Interviewer: What is the target, and where does the binder sit on it?

Designer: It is an HD domain-containing protein. An 87-residue minibinder lays its second and third helices across a site made of target helices and neighbouring loops. All structures and binding effects here are computed estimates that still need experimental testing.

Interviewer: The target sequence is: MYIIRKAMEYFKPKINRAYMNEALKNLTEKEKKIFLEMSDYDKFHSLEVYKKIKKTELKNNEKYLKLALLHDCGKENVSIITRVLHKLGFKTQLRNHAQRSSEKLEKVDEEVAVLAKNHHNRGYSQEMDIFQKCDDES

The starting binder is: SERIRRIEELEREIAELNRQLEEALKEKSAKTLSRKSVKIDEQLKAKFREMRELEEQGGESEHLSRAADKTTAVIIKVIERIPELQQ

Backbone model:
Amino acid sequence: MYIIRKAMEYFKPKINRAYMNEALKNLTEKEKKIFLEMSDYDKFHSLEVYKKIKKTELKNNEKYLKLALLHDCGKENVSIITRVLHKLGFKTQLRNHAQRSSEKLEKVDEEVAVLAKNHHNRGYSQEMDIFQKCDDES
Amino acid sequence: SERIRRIEELEREIAELNRQLEEALKEKSAKTLSRKSVKIDEQLKAKFREMRELEEQGGESEHLSRAADKTTAVIIKVIERIPELQQ
């Protein structure tokens, strides 16, 4: 059940530290700092998206590997209730997180910041469609 | 040990927050239920983080898993109840 899985991931995010450390090699020191400041759940989710991206034609696309790790860095301390209601189509404060992610990334990597701003924009590009599928399935 | 005592204390604190979530389910307003539940969730998240950190020190996960199962059951009720109240 989707809701049960998300709640368990929220309270028990299982982060493989060796895998995380390998994924972080794609990031500069400034980008690593941003990732490490994310909540444990958001780190977990981002690493799951990264794993799925590595199984697609985007596997060697540095910008989309960075996007996978950083796209949710604009999420603040958000409850599991808000996250699930947002996924079910209810209005929540999460609608602004793409813009907030972009703002955190602008001074670090402008190209990734633009992608983060648009990561909920359906039809933005063929590459973004692939990313969004990986994000939706995570 | 003090680590184990704190883990058990956290489990009791989580159980009390779960009881508060159950009590919040009596609300007849979706807005009020959502607001109360979000505040309780913030407290739960902090206590789960502390418990996780303490259990990792001992290579354990038993208390965390048990608490997560119980809390998940209550959170599901809240997530289901909010849309019901909006109808």

What does the site offer?

Designer: Target residues I3, I4, A7, M8, Y10 and F11 form a largely hydrophobic surface with I80, I81, V84, L85 and F90. The target's K12, D40, N77 and S79 supply charged and polar groups.

Interviewer: In the first round, does Q86→A make a poorer binder than the start?

Designer: No, it is predicted to be far better, and becomes the best design so far. The glutamine, at the end of binder helix 3, only grazes target F90, and alanine makes no steady contact in this model. The contacts don't explain the gain.

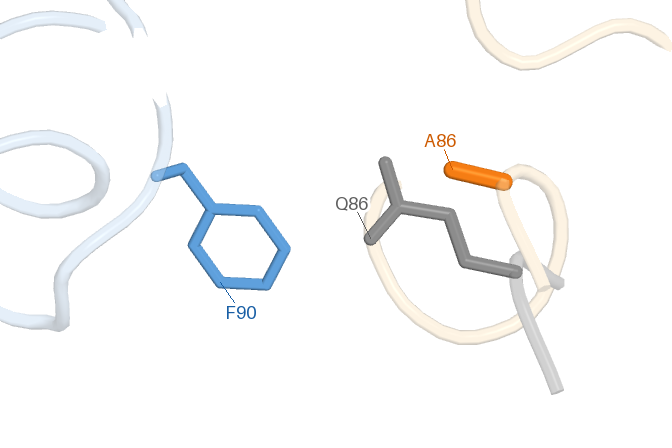
Q86→A beside target F90, with the old side chain gray, the new one orange and target residues blue. In every panel, a dashed line is a polar contact in that particular model; the description keeps to bonds found in a majority of the models.

Interviewer: Building on that, is binding lost with I79→M?

Designer: Yes, predicted binding declines sharply. On helix 3, isoleucine nestles against target I3, I81 and V84, whereas the methionine variant cannot be placed reliably. Both side chains are hydrophobic, so this patch may prefer a compact, branched shape to a long, flexible one.

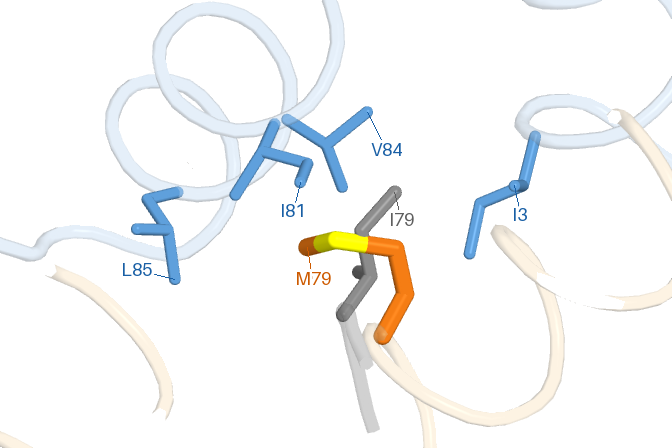
I79→M with target I3, I81, V84 and L85.

Interviewer: Should I76→E enhance affinity or reduce it?

Designer: It is expected to reduce it greatly. This helix 3 isoleucine rests on target I4, and with glutamate no dependable bound arrangement emerges. Pressing a charge against a hydrocarbon side chain probably strips away water without offering a polar partner in return.

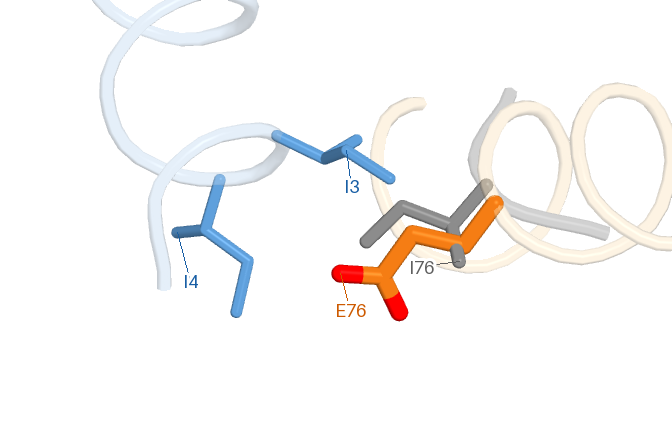
I76→E with target I3 and I4.

Interviewer: How does D41→A affect the thermodynamic favourability of binding?

Designer: It goes far down in the prediction. The aspartate on helix 2 hydrogen-bonds to target Y10 and lies against both Y10 and S79. Alanine's methyl group cannot make that bond, a plausible cause, although the variant's position on the target is uncertain.

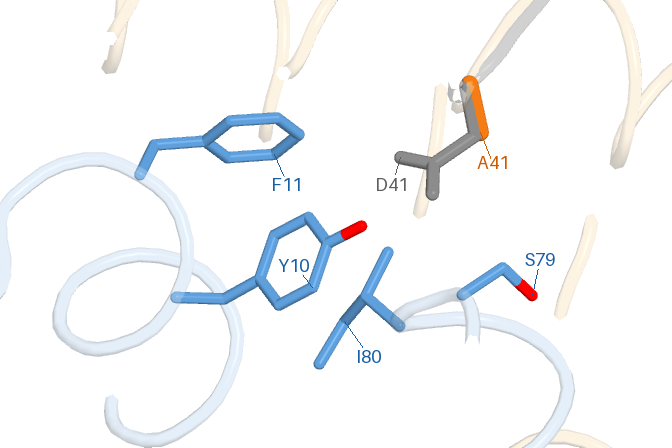
D41→A laid onto the earlier design's pose, with target Y10, F11, S79 and I80.

Interviewer: Is R52→Y + A68→F likely to make the binder stickier?

Designer: No, it is predicted to be much less sticky. Binder R52, on helix 2, forms a salt bridge with target D40, hydrogen-bonds to the F11 backbone and touches P13. Binder A68, on helix 3, sits against target M8. Tyrosine gives up the charge and phenylalanine may crowd the interface, but there is no trustworthy complex to inspect, and neither replacement is isolated.

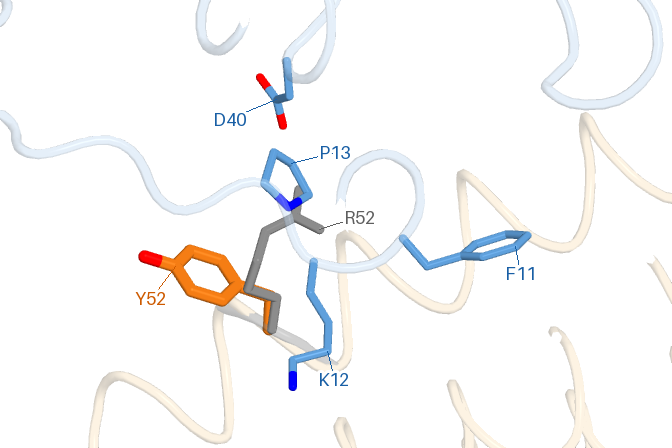
R52→Y laid onto the earlier design's pose, with target F11, K12, P13 and D40.

Interviewer: Can you tell me how binding shifts, if at all, with D69→E?

Designer: Computed binding shifts upward, so E69 joins A86 in the best design so far. Aspartate at this helix 3 position hardly reaches target M8, while glutamate settles against it. The extra methylene probably adds contact surface while keeping the same charge.

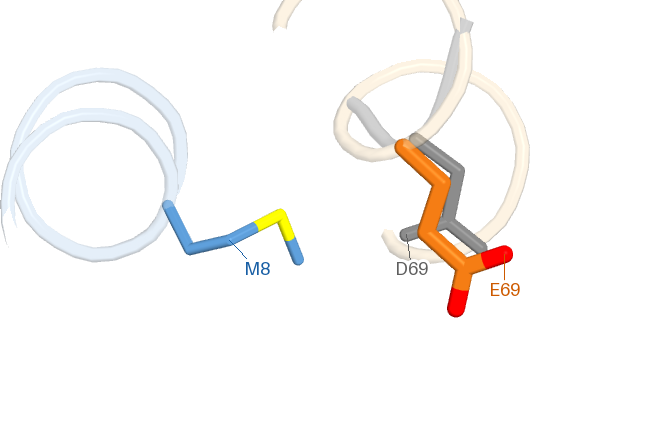
D69→E with target M8.

Interviewer: Is the D41→P variant a poorer binder than that design?

Designer: Yes, far poorer by prediction, with no reliable placement on the target. Proline cannot reproduce the aspartate's hydrogen bond to target Y10. It also lacks the backbone amide hydrogen that helps hold a helix together, so it may distort binder helix 2.

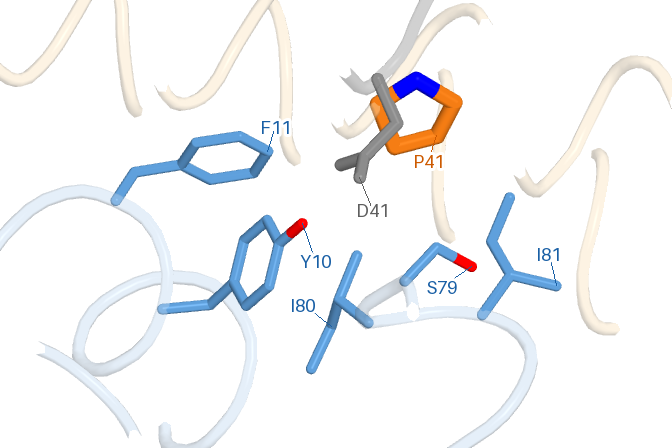
D41→P with target Y10, F11, S79, I80 and I81.

Interviewer: Is binding lost with E69→L + I75→L?

Designer: Yes, modelled binding falls steeply. Yet both helix 3 positions keep their partners: 69 still meets target M8, and 75 still meets target F11, I80 and I81. The contacts leave the drop unexplained. Leucine's different branching may fit less well at 75, or the lost charge at 69 may matter, but the pair cannot separate these possibilities.

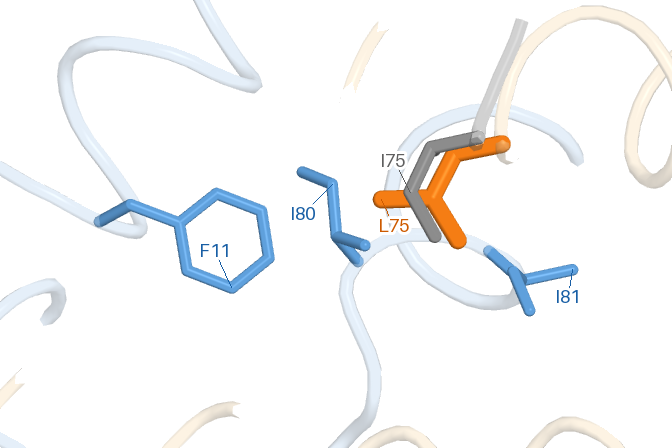
I75→L with target F11, I80 and I81.

Interviewer: Would you expect R49→N to enhance or reduce affinity?

Designer: It is expected to reduce it. This helix 2 arginine makes a salt bridge with target D40, which the shorter, neutral asparagine scarcely reaches. Binder R52 also loses its hydrogen bond to the target F11 backbone. Binder D41 gains one to the target I80 backbone, apparently too little to compensate.

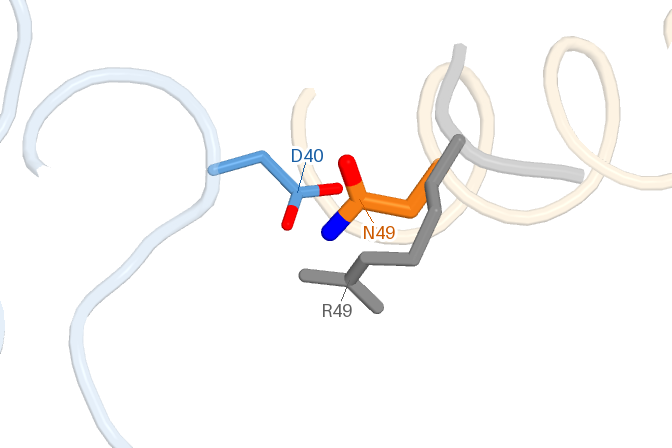
R49→N with target D40.

Interviewer: What does L64→V do to the favourability of binding?

Designer: It is essentially unaffected in the calculation, so L64 stays. Either residue on helix 3 leans against target K12, suggesting some latitude in size. Elsewhere, binder S65 adds close contact with K12, and binder D41 bonds to the target I80 backbone, without a clear benefit.

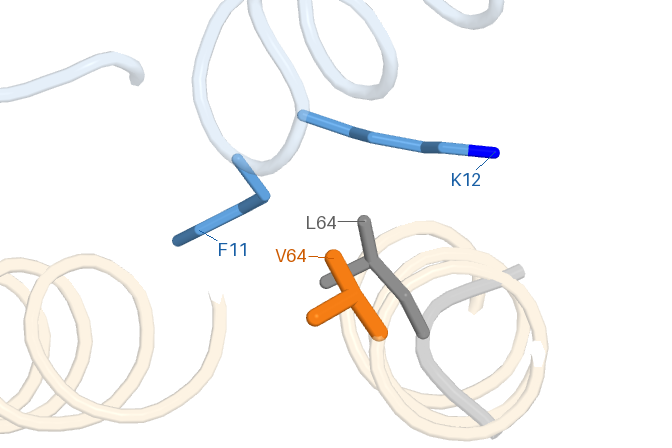
L64→V with target F11 and K12.

Interviewer: Is E42→L + R49→K likely to make it stickier?

Designer: Yes, it is predicted to be stickier, and both helix 2 replacements enter the best design so far. Position 42 trades a hydrogen bond to target N77 for leucine packing against N77 and S79. Lysine at 49 keeps the salt bridge to target D40 that asparagine loses. Binder V38 now meets target I81, and binder D41 gains hydrogen bonds to the I80 and I81 backbone. The helix may sit more snugly, though the credit belongs to the pair.

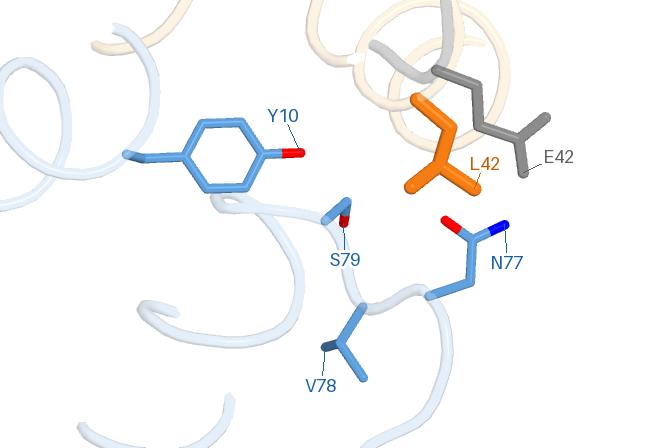
E42→L with target Y10, N77, V78 and S79.

Interviewer: Which way, if any, does binding shift with R52→N + T72→W?

Designer: It shifts far downward in the prediction. Asparagine at 52 touches target K12 but gives up the arginine's links to D40, F11 and P13. On helix 3, T72 fits against target I4, A7 and M8, whereas tryptophan spreads over I3, K6, A7, Y10 and I80. Other contacts rearrange, with binder S65 losing its hydrogen bond to target K12. Lost charge, added bulk or both could be responsible.

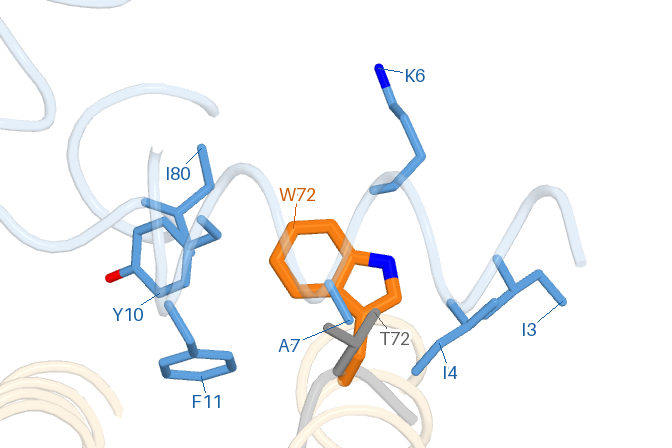
T72→W with target I3, I4, K6, A7, Y10, F11 and I80.

Interviewer: Does S65→W give a poorer binder than the best design so far?

Designer: Yes, a much poorer one is predicted. The small helix 3 serine hydrogen-bonds to target K12, and tryptophan swaps that bond for packing against M8 and K12. Binder D41 also loses its hold on target I81 while gaining a bond to S79, suggesting that the large ring nudges the binder out of position.

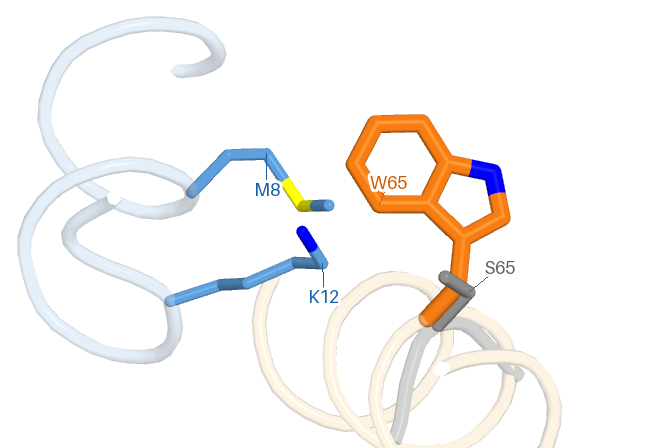
S65→W with target M8 and K12.

Interviewer: Is any binding lost with K28→E + S65→D?

Designer: No, predicted binding is preserved at about the same level, and the pair is not carried forward. Binder position 28 lies in a loop, with no lasting target contact either way. Aspartate at 65 turns the hydrogen bond with target K12 into a salt bridge. A small polar partner seems sufficient there.

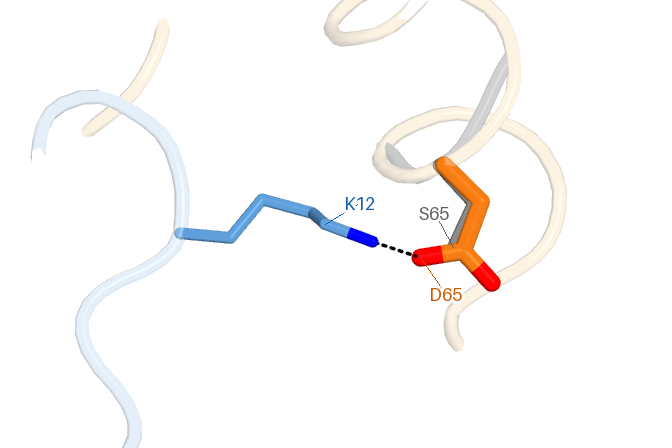
S65→D with target K12.

Interviewer: Is T72→I affinity-enhancing or affinity-reducing?

Designer: It is expected to be neither, so T72 stays. Isoleucine keeps contact with target A7 and M8 but drops I4. Binder L44 gains contact with target F11, while binder A68 loses target M8. These exchanges may roughly cancel, with isoleucine's threonine-like branching helping it fit.

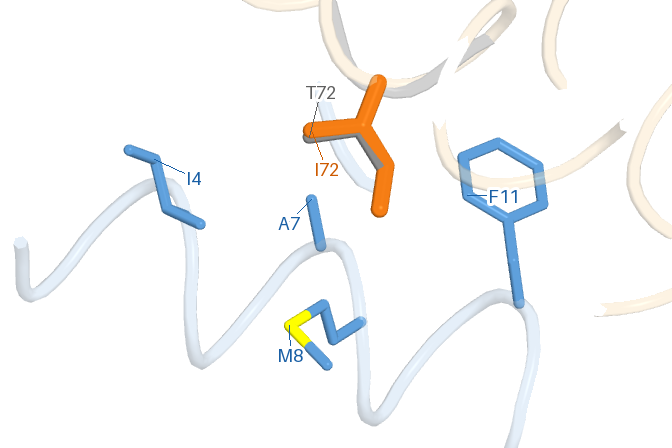
T72→I with target I4, A7, M8 and F11.

Interviewer: How does the favourability of binding respond to D41→S?

Designer: The computed favourability drops a long way. In the best design so far, aspartate hydrogen-bonds to target Y10 and the backbone of I80 and I81, and also contacts S79. Serine only brushes those residues. Taken with alanine and proline, this suggests that the position needs the carboxylate's reach and ability to accept hydrogen bonds.

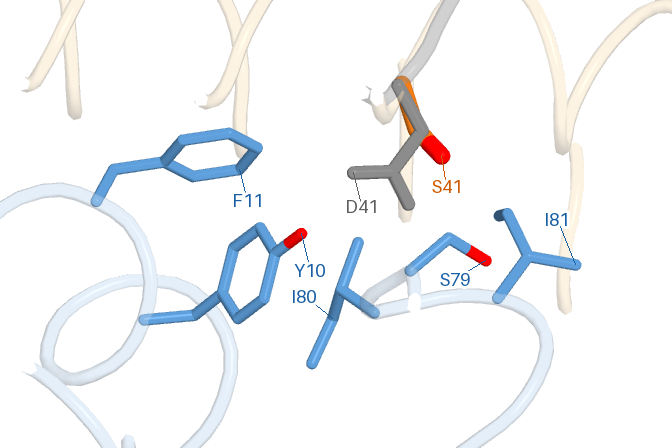
D41→S with target Y10, F11, S79, I80 and I81.

Interviewer: Would K45→L make the binder stickier?

Designer: No, it is modelled as far less sticky. This helix 2 lysine lies along target Y10 and hydrogen-bonds to N77. Leucine loses the bond and only skims Y10, while binder T72 loses contact with target M8. Lysine probably suits the spot because it combines a long hydrocarbon stem with a polar tip.

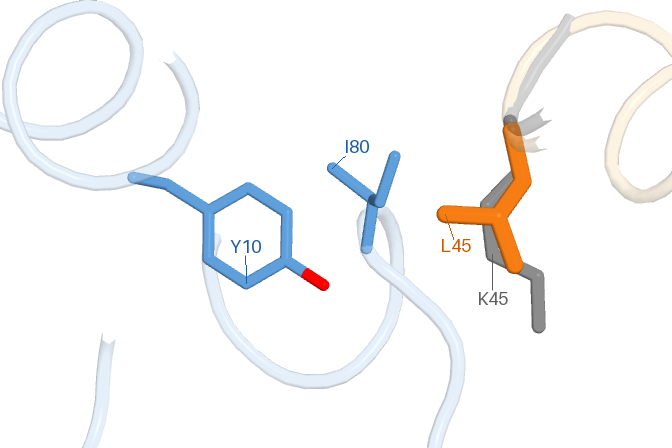
K45→L, with the old binder laid onto the new pose, beside target Y10 and I80.

Interviewer: Can you tell me whether binding shifts with S37→F?

Designer: It is predicted to shift strongly downward. The helix 2 serine makes only glancing contact with target I81, and the phenylalanine variant has no convincing bound arrangement. There may be too little room for a ring, but the contacts cannot establish that.

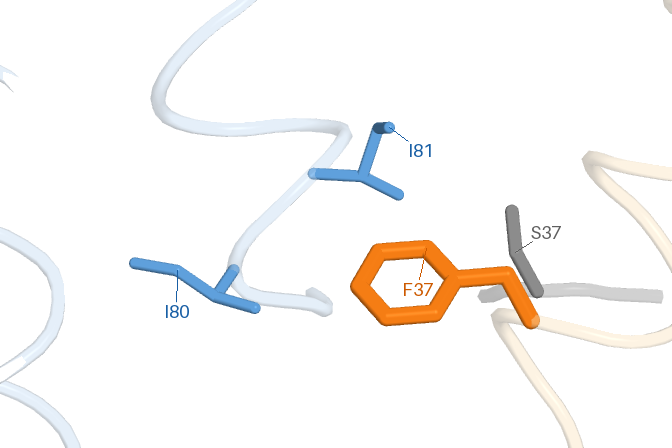
S37→F with target I80 and I81.

Interviewer: Which design comes out best overall?

Designer: The one carrying E42→L + R49→K + D69→E + Q86→A. It is predicted to bind far better than the start, with a confidently modelled interface in which binder A86 now rests against target F90.

Its sequence is: SERIRRIEELEREIAELNRQLEEALKEKSAKTLSRKSVKIDLQLKAKFKEMRELEEQGGESEHLSRAAEKTTAVIIKVIERIPELAQ

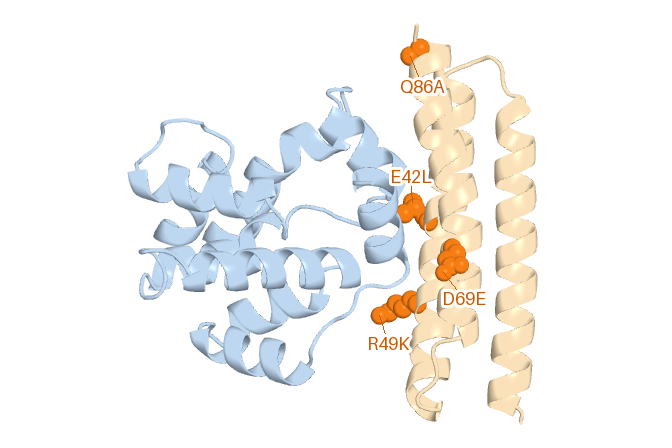
The whole final complex, with the target pale blue, the binder pale orange and side chains that differ from the start as orange spheres.

Interviewer: So what does this target want from a binder?

Designer: On binder helix 2, the predictions favour specific polar contacts: aspartate at 41 for target Y10 and the I80 and I81 backbone, lysine at 45 for target Y10 and N77, and positive side chains at 49 and 52 for target D40. Leucine at 42 is favoured together with lysine at 49, and the evidence for arginine at 52 also comes only from paired replacements.

On helix 3, they favour isoleucines at 76 and 79, and possibly 75, against the hydrophobic surface. They also favour glutamate at 69 to reach target M8, a small polar residue at 65 for target K12, and alanine at 86. Positions 64 and 72 tolerate modest changes among branched side chains.

They argue against negative charge at 76, methionine at 79, and shortening the side chains that make polar contacts at 41, 45 and 49. Every variant that adds an aromatic ring, at 37, 52, 65, 68 or 72, fares far worse, whether alone or paired. The predictions favour close fit and well-placed polar groups over added bulk.